The target is a DNA-binding helix-turn-helix protein from Anaerococcus, or possibly one domain of it. The modelled site spans helices and loops, mixing hydrophobic and charged side chains.

Target: MIVIADNNIRVLRAMKNVSQKELAKAVGVSQQTISTAENTSRMSLTTAKKIADYFDVKIDDIFLNKNTILNVNN

Starting antibody Fv: VH: EVQLVQSGAEVKKPGESLKISCKGSGYTFTKRWIGWVRQMPGKGLEWMGIIEAGLSRARYSPSFQGQVTISADKSITTAYLQWSSLKASDTAMYYCARASIGMLLAFDYWGQGTLVTVSS VL: DIVMTQTPLSSPVTLGQPASISCRSSQSLEIMPGSFALSWLQQRPGQPPRLLIYKASERASGVPDRFSGSGAGTDFTLKISRVEAEDVGVYYCMQSRQDPWTFGGGTKVEIK

Modelled complex:
């Protein structure tokens, strides 16, 4: 589980014009998983990688401050 | 190697229909966007619209909304620009170009252009 | 619509000397914190456009390091440190921050 202060998932979805539901389907997770990731920046590293791959961006582009990325088990 | 190959030059009369193509290769077509750009003789560049190939969702500049149709066929990695009734003022060079979110939608690869000449 | 104002319209330059092109947008091009949806294109005579710079300052693959982009917000600059004969052409800035995407009017670079 990684948590950082801020993320760009909402902006990336807007650029690709996809809903949370569409993103969830594309990356193989629940819509609630996407909603939690977008609203709280709480997501597994696997989920973060799948989101980055879907948008064809680096994982750093999902998060504003790479240097504060922490892997936490909730 | 990323390539965008456009269909050949067209000479048409007013009122005729036309569909020109842009075939992408060397990359995952459904992860990228294809935009269409018009360049009238001796003029600058004009954004006509863009299609996100994976969802086949097109967006248009207001100047071209209702004037053209942008579409894609994922099975042959091809985007299209189409007129139902050409006008002499449609005479121009038409480019397709690829874009991606990682480059904040800059056009990183361009087709060679398709010259469309519409005259009576 | 975001209006893109490019200056100068024409830039005759002595071979080996620098060139500088300005692009100003009517609205901020910041799309993510510190990231700008601003690119620079080169169009050599008789050729399609070619990407030089994306995200205001990132050089595209294969673009020589004499090309550099800078700027933020609404004010952006493309610099060519030493103009070469192959740099002759028209340069455009483009914004992809919001629809419709819009181009600057172009700057013709030529050797005097």
């Amino acid at each position: 589980m990684i948590v950082i202060a801020d993320n760009n998932i909402r902006v990336l979805r807007a650029m690709k014009n996809v809903s949370q539901k569409e993103l969830a389907k594309a990356v193989g997770v629940s819509q609630q998983t996407i909603s939690t990731a977008e609203n709280t920046s709480r997501m597994s590293l696997t989920t973060a990688k799948k989101i980055a791959d879907y948008f064809d961006v680096k994982i750093d582009d999902i998060f504003l401050n790479k240097n504060t990325i922490l892997n936490v088990n909730n | 190697e990323v390539q965008l190959v456009q269909s050949g030059a067209e000479v048409k009369k007013p009122g005729e229909s036309l569909k020109i193509s842009c075939k992408g290769s060397g990359y995952t077509f459904t992860k990228r966007w294809i935009g269409w750009v018009r360049q009238m003789p001796g003029k600058g560049l004009e954004w006509m619209g863009i299609i996100e190939a994976g969802l086949s969702r097109a967006r248009y500049s207001p100047s071209f909304q209702g004037q053209v149709t942008i579409s894609a066929d994922k099975s042959i990695t091809t985007a299209y620009l189409q007129w139902s009734s050409l006008k002499a003022s449609d005479t121009a060079m038409y480019y397709c170009a690829r874009a991606s979110i990682g480059m904040l939608l800059a056009f990183d690869y361009w087709g060679q252009g398709t010259l469309v000449t519409v005259s009576s | 619509d975001i209006v893109m104002t490019q200056t100068p319209l024409s830039s005759p330059v002595t071979l080996g000397q620098p060139a500088s092109i300005s692009c100003r947008s009517s609205q901020s091009l910041e799309i993510m914190p510190g990231s700008f949806a601003l690119s620079w294109l080169q169009q050599r005579p008789g050729q399609p456009p070619r990407l030089l710079i994306y995200k205001a300052s990132e050089r595209a693959s294969g673009v020589p390091d004499r090309f550099s982009g800078s700027g933020a917000g609404t004010d952006f600059t493309l610099k060519i440190s030493r103009v070469e004969a192959e740099d002759v052409g028209v340069y455009y800035c483009m914004q992809s921050r919001q629809d419709p995407w819009t181009f600057g009017g172009g700057t013709k670079v030529e050797i005097k």

All structures and binding outcomes here are computer predictions, not measurements. Numbering runs sequentially along each chain; antibody residues are marked heavy or light, and unmarked residues are the target's.

Round 1. Heavy R57 hydrogen-bonds to the N17 backbone, and light M32 rests against N8 and V11. What would you expect from R to N at heavy position 57 with M to L at light position 32?

Prediction: Probably weaker binding, so the start remains the working design. No reliable pose emerges, and neither mutation can be blamed alone.

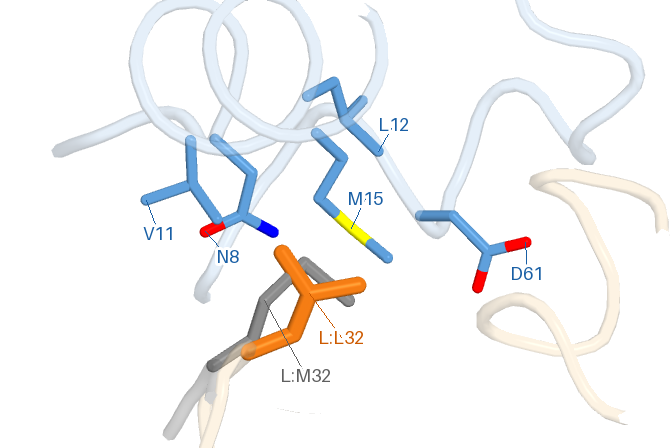
M to L at light position 32 (old side chain gray, new orange), with target N8, V11 and L12 in blue. Throughout, dashed lines are the polar contacts of just the one model drawn; the text follows the consensus of the predictions, so the two can differ.

Round 2. Heavy L55 grazes K16, N17 and V18, while heavy I101, in CDR-H3, nestles against M15, K16 and V57. Does L to M at heavy position 55 with I to D at heavy position 101 affect binding?

Prediction: Yes, it weakens it greatly. The pose is uncertain and the mutations are unseparated, but a carboxylate among hydrophobic neighbours is plausibly costly.

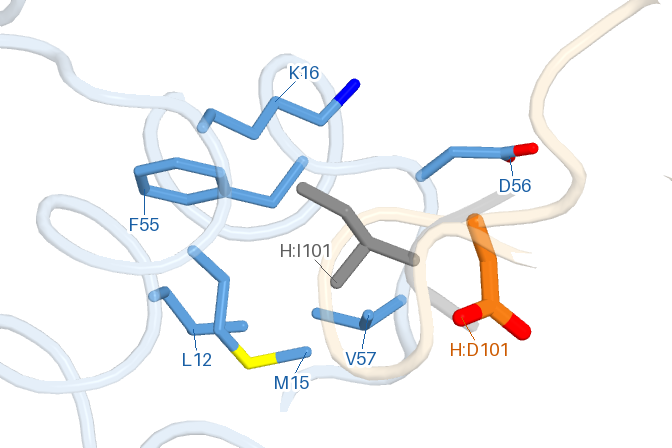
I to D at heavy position 101, with M15, K16 and V57.

Round 3. Heavy E52, in CDR-H2, only brushes K16. Would E to Y at position 52 hurt binding?

Prediction: Yes, it should hurt. No dependable structure shows why, though tyrosine adds bulk and removes a negative charge near the lysine.

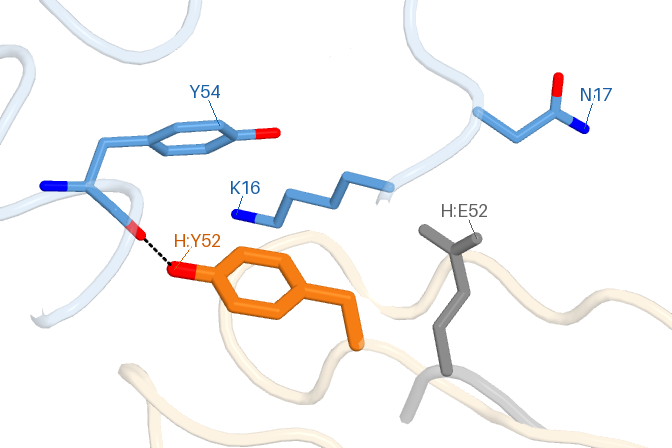
E to Y at heavy position 52, with K16, N17 and Y54.

Round 4. Light P33, in CDR-L1, lies against L64. What, if anything, should P to L at position 33 do?

Prediction: Probably nothing, and proline stays. Leucine scarcely reaches L64, but light M32 gains contact with L12, perhaps compensating.

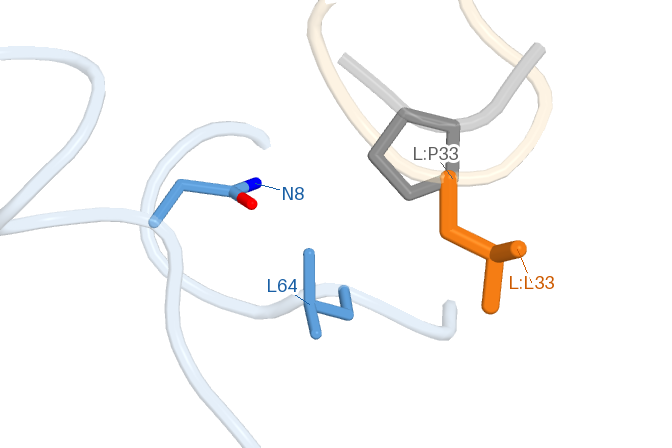
P to L at light position 33, with N8 and L64.

Round 5. Does I to Y at heavy position 101, where isoleucine meets M15, K16 and V57, change binding at all?

Prediction: Yes, it weakens it. The pose is unresolved; the ring may be too large for a space that suits compact, nonpolar isoleucine.

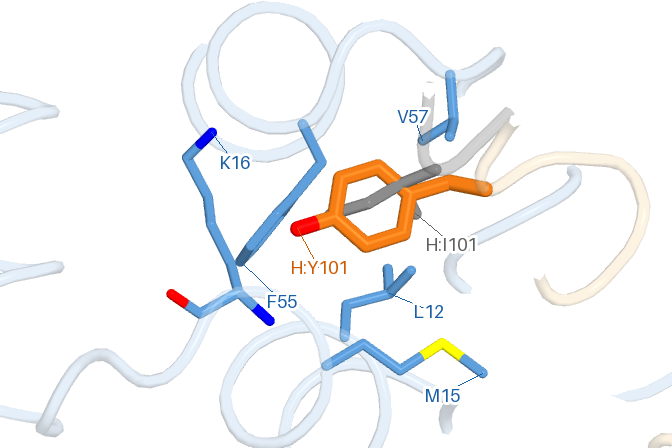
I to Y at heavy position 101, with M15, K16 and V57.

Round 6. Light I31, in CDR-L1, leans on M15. Would I to Q at position 31 hurt binding?

Prediction: No, it should help, and it joins the working design. Glutamine touches both V11 and M15, and light M32 now reaches L12. The longer, flexible side chain may lie better along this helix.

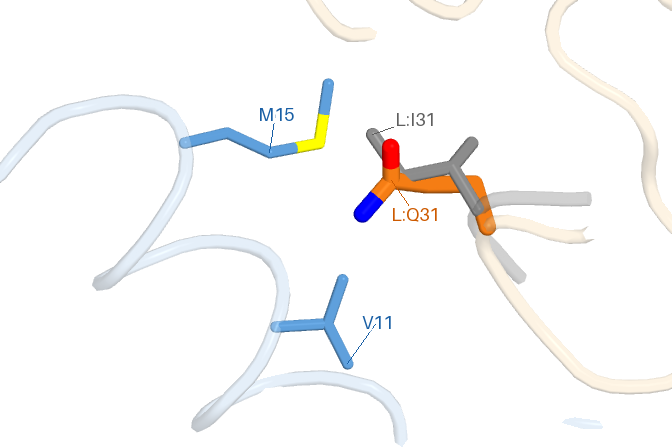
I to Q at light position 31, with V11 and M15.

Round 7. Heavy K31, in CDR-H1, hydrogen-bonds to the D53 backbone and touches D56; heavy R57 bonds to the N17 backbone. What would you expect from K to R at heavy position 31 with R to L at heavy position 57?

Prediction: Probably weaker binding, with no trustworthy pose. Leucine's side chain cannot hydrogen-bond, which may contribute, but either mutation could be responsible.

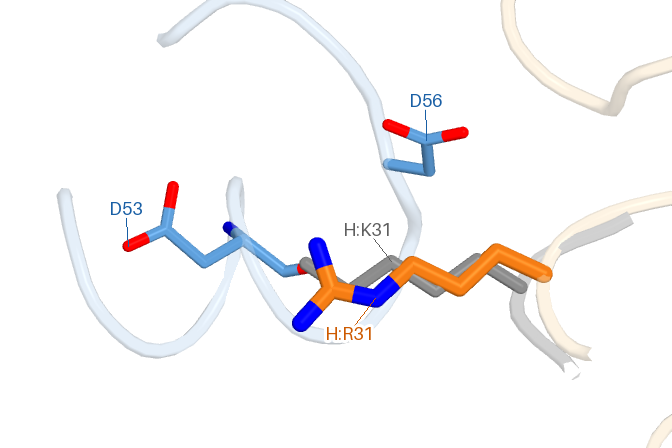
K to R at heavy position 31, with D53 and D56.

Round 8. Does K to Y at heavy position 31, replacing the lysine that contacts D53 and D56, affect binding?

Prediction: Yes, it weakens it. Tyrosine settles against V27, D53 and Y54, and the pose shifts. Heavy R32 gains packing with D56 and hydrogen bonds to the D53 and Y54 backbones. However, heavy I101 loses V57, and heavy E52 loses the salt bridge and packing it has with K16 in the working design. These losses seem to outweigh the gains.

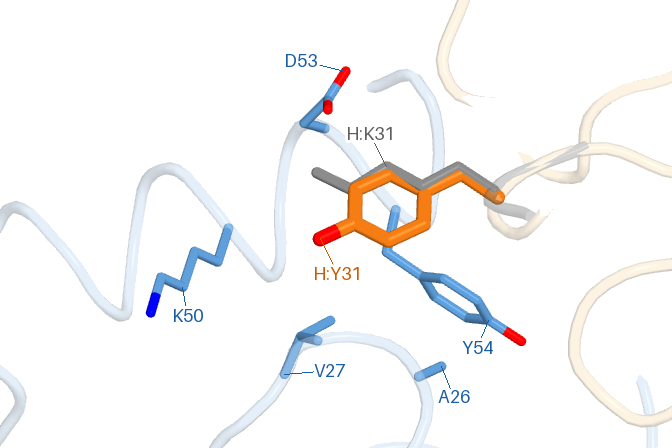
K to Y at heavy position 31, with V27, D53 and Y54 and the old binder laid onto the new pose.

Round 9. Heavy R57 bonds to the N17 backbone, and heavy G102 skims V57 and D61. Would R to L at heavy position 57 with G to K at heavy position 102 hurt?

Prediction: Yes, binding should suffer. Without a reliable pose, a lost hydrogen bond and crowding by lysine both remain possible causes.

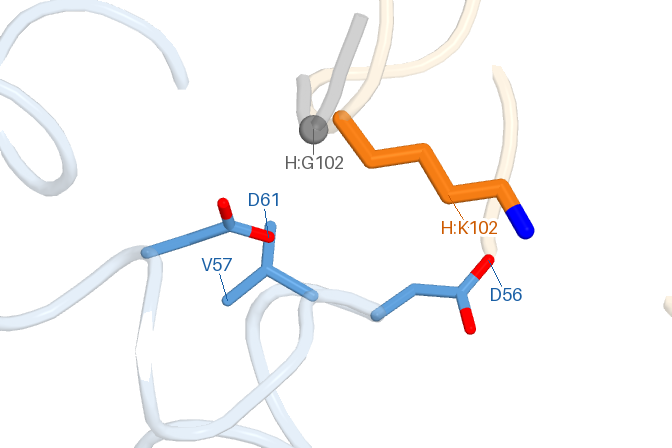
G to K at heavy position 102, with D56, V57 and D61.

Round 10. Heavy L105, in CDR-H3, presses against M15. What should L to V at position 105 do?

Prediction: Probably weaken binding greatly. The geometry is uncertain, but shorter, beta-branched valine may fail to reach M15 or may distort the loop.

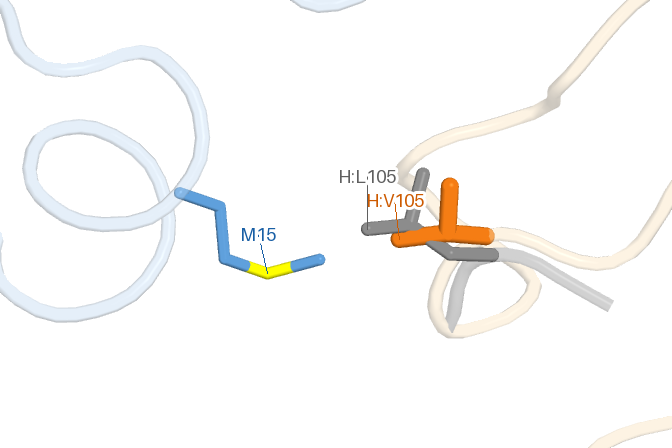
L to V at heavy position 105, with M15.

Round 11. Heavy R59, in CDR-H2, has only glancing contact with M15. Does R to L at position 59 matter?

Prediction: Yes, it weakens binding. No clear pose emerges, and so faint a contact does not explain the loss.

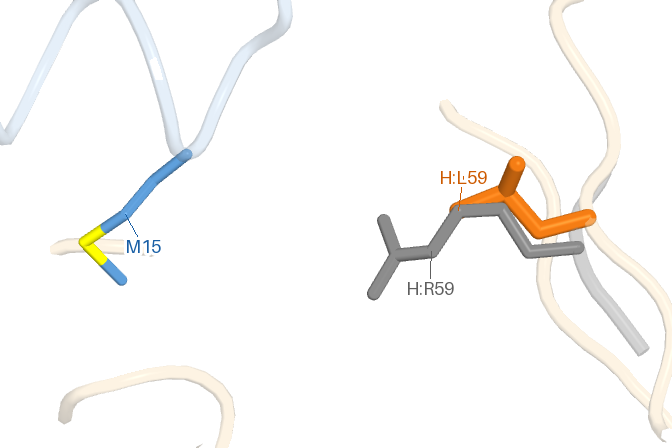
R to L at heavy position 59, with M15.

Round 12. Heavy R57 bonds to the N17 backbone, and light K55, in CDR-L2, just reaches D61. Would R to K at heavy position 57 with K to S at light position 55 hurt?

Prediction: Yes, binding should weaken. Neither new residue holds a steady target contact, and heavy L104 loses M15. Lysine may not reproduce arginine's hydrogen-bonding geometry, though the serine could also matter.

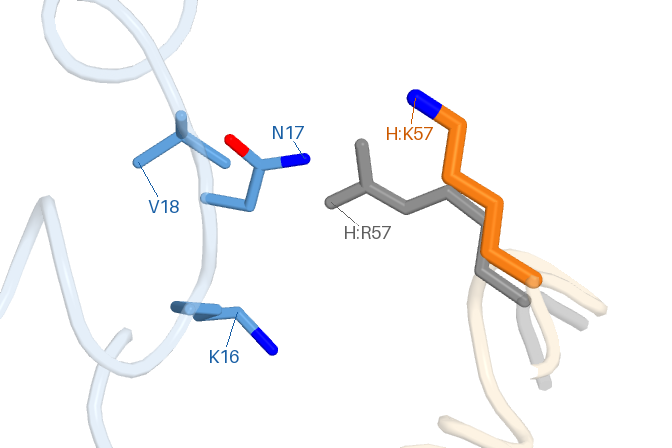
R to K at heavy position 57, with K16, N17 and V18.

Round 13. Heavy E52 lies against K16 and forms a salt bridge with it. What would you expect from E to D at position 52?

Prediction: Probably stronger binding, and the mutation is carried forward. Aspartate keeps the salt bridge, while heavy L55 now rests against K16. The shorter acid may leave room for that packing.

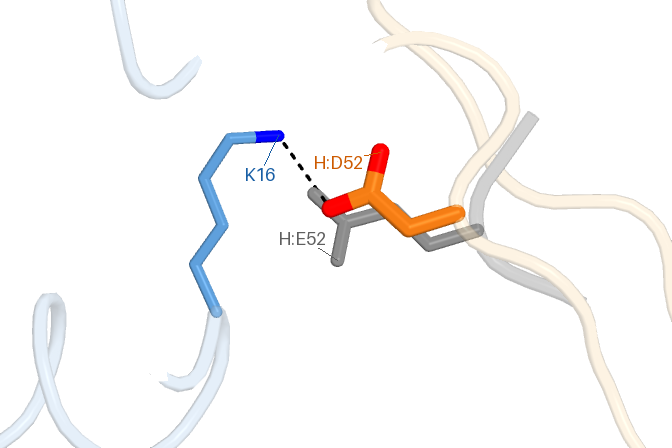
E to D at heavy position 52, with K16.

Round 14. Light M32 sits against N8, V11 and L12. Does M to Q at position 32 do anything?

Prediction: Yes, it weakens binding. Glutamine keeps N8 and V11 and hydrogen-bonds to N8, but loses L12, while light P33 loses L64. The new bond apparently cannot repay the lost hydrophobic contact.

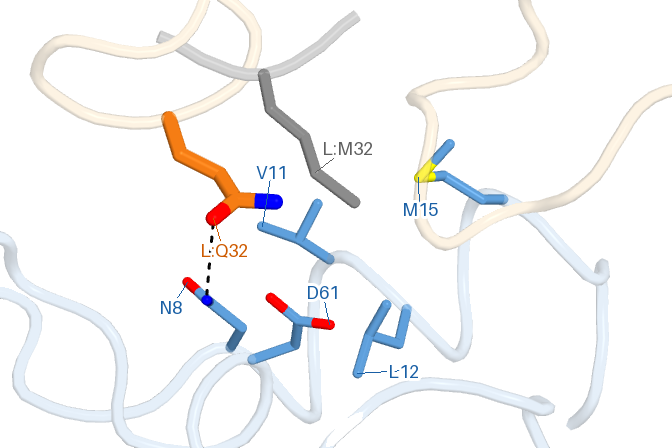
M to Q at light position 32, with N8, V11 and L12.

Round 15. Light K55 hardly contacts D61. Would K to R at position 55 hurt binding?

Prediction: No, likely no real effect, so lysine stays. Arginine forms a salt bridge with D61, but the cost of shedding water may cancel the benefit.

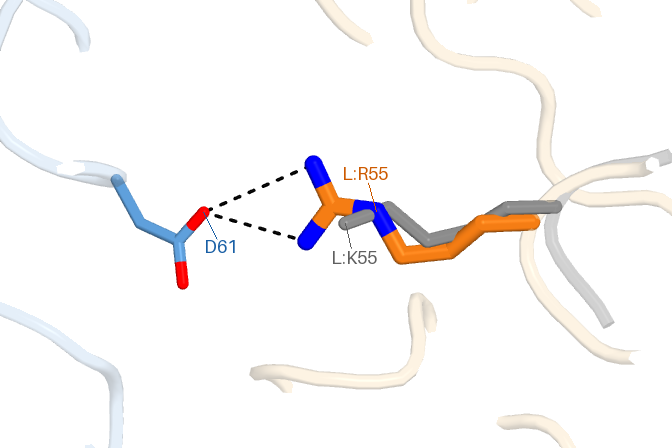
K to R at light position 55, with D61.

Round 16. In CDR-H1, heavy R32 forms a salt bridge with D56, and heavy W33 leans on K16. What should R to K at heavy position 32 with W to Y at heavy position 33 do?

Prediction: Probably strengthen binding, and both are kept. Lysine preserves the bridge, while tyrosine only brushes M15 and K16. These contacts do not explain the gain, and neither mutation can be credited alone.

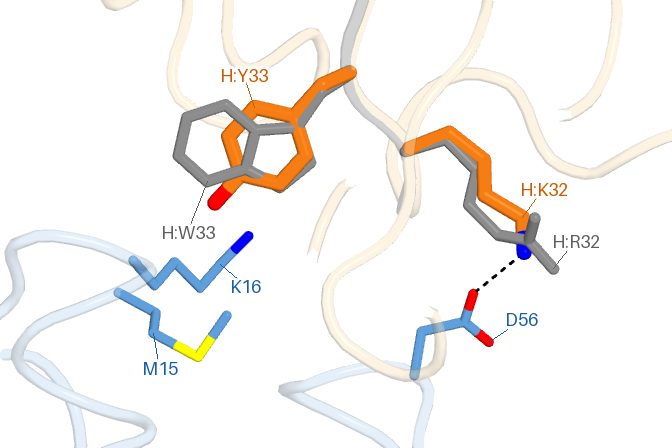
R to K at heavy position 32 and W to Y at heavy position 33, with M15, K16 and D56.

The best variant in the series carries light Q31 with heavy K32, Y33 and D52. Its predicted binding ranks far above the start's, with moderate confidence in the modelled interface.

Best design: VH: EVQLVQSGAEVKKPGESLKISCKGSGYTFTKKYIGWVRQMPGKGLEWMGIIDAGLSRARYSPSFQGQVTISADKSITTAYLQWSSLKASDTAMYYCARASIGMLLAFDYWGQGTLVTVSS VL: DIVMTQTPLSSPVTLGQPASISCRSSQSLEQMPGSFALSWLQQRPGQPPRLLIYKASERASGVPDRFSGSGAGTDFTLKISRVEAEDVGVYYCMQSRQDPWTFGGGTKVEIK

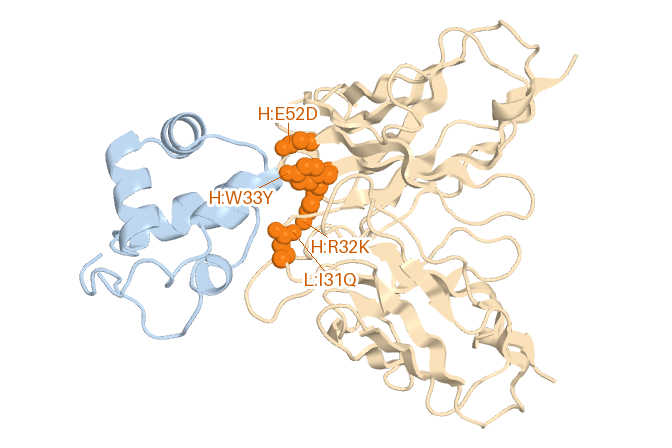
The whole complex, target pale blue and binder pale orange, with side chains that differ from the start as orange spheres.

The predictions favor an aliphatic core around M15, supplied by heavy I101, L104 and L105. Beside it, they favor flexible light Q31 across V11 and M15, and hydrophobic light M32 reaching L12; light position 33 accepts proline or leucine.

Around this core, they favor complementary charges: a short acid at heavy position 52 for K16, lysines at heavy positions 31 and 32 for D53 and D56, and heavy R57 for the N17 backbone and, in the best design, a salt bridge with E22. Every variant replacing that arginine ranks lower, though each carries another mutation too.

They disfavor tyrosine at heavy positions 31, 52 and 101, valine at heavy 105, leucine at heavy 59, glutamine at light 32, and probably charge within the core. An added polar contact appears to be a poor trade when it costs existing hydrophobic packing.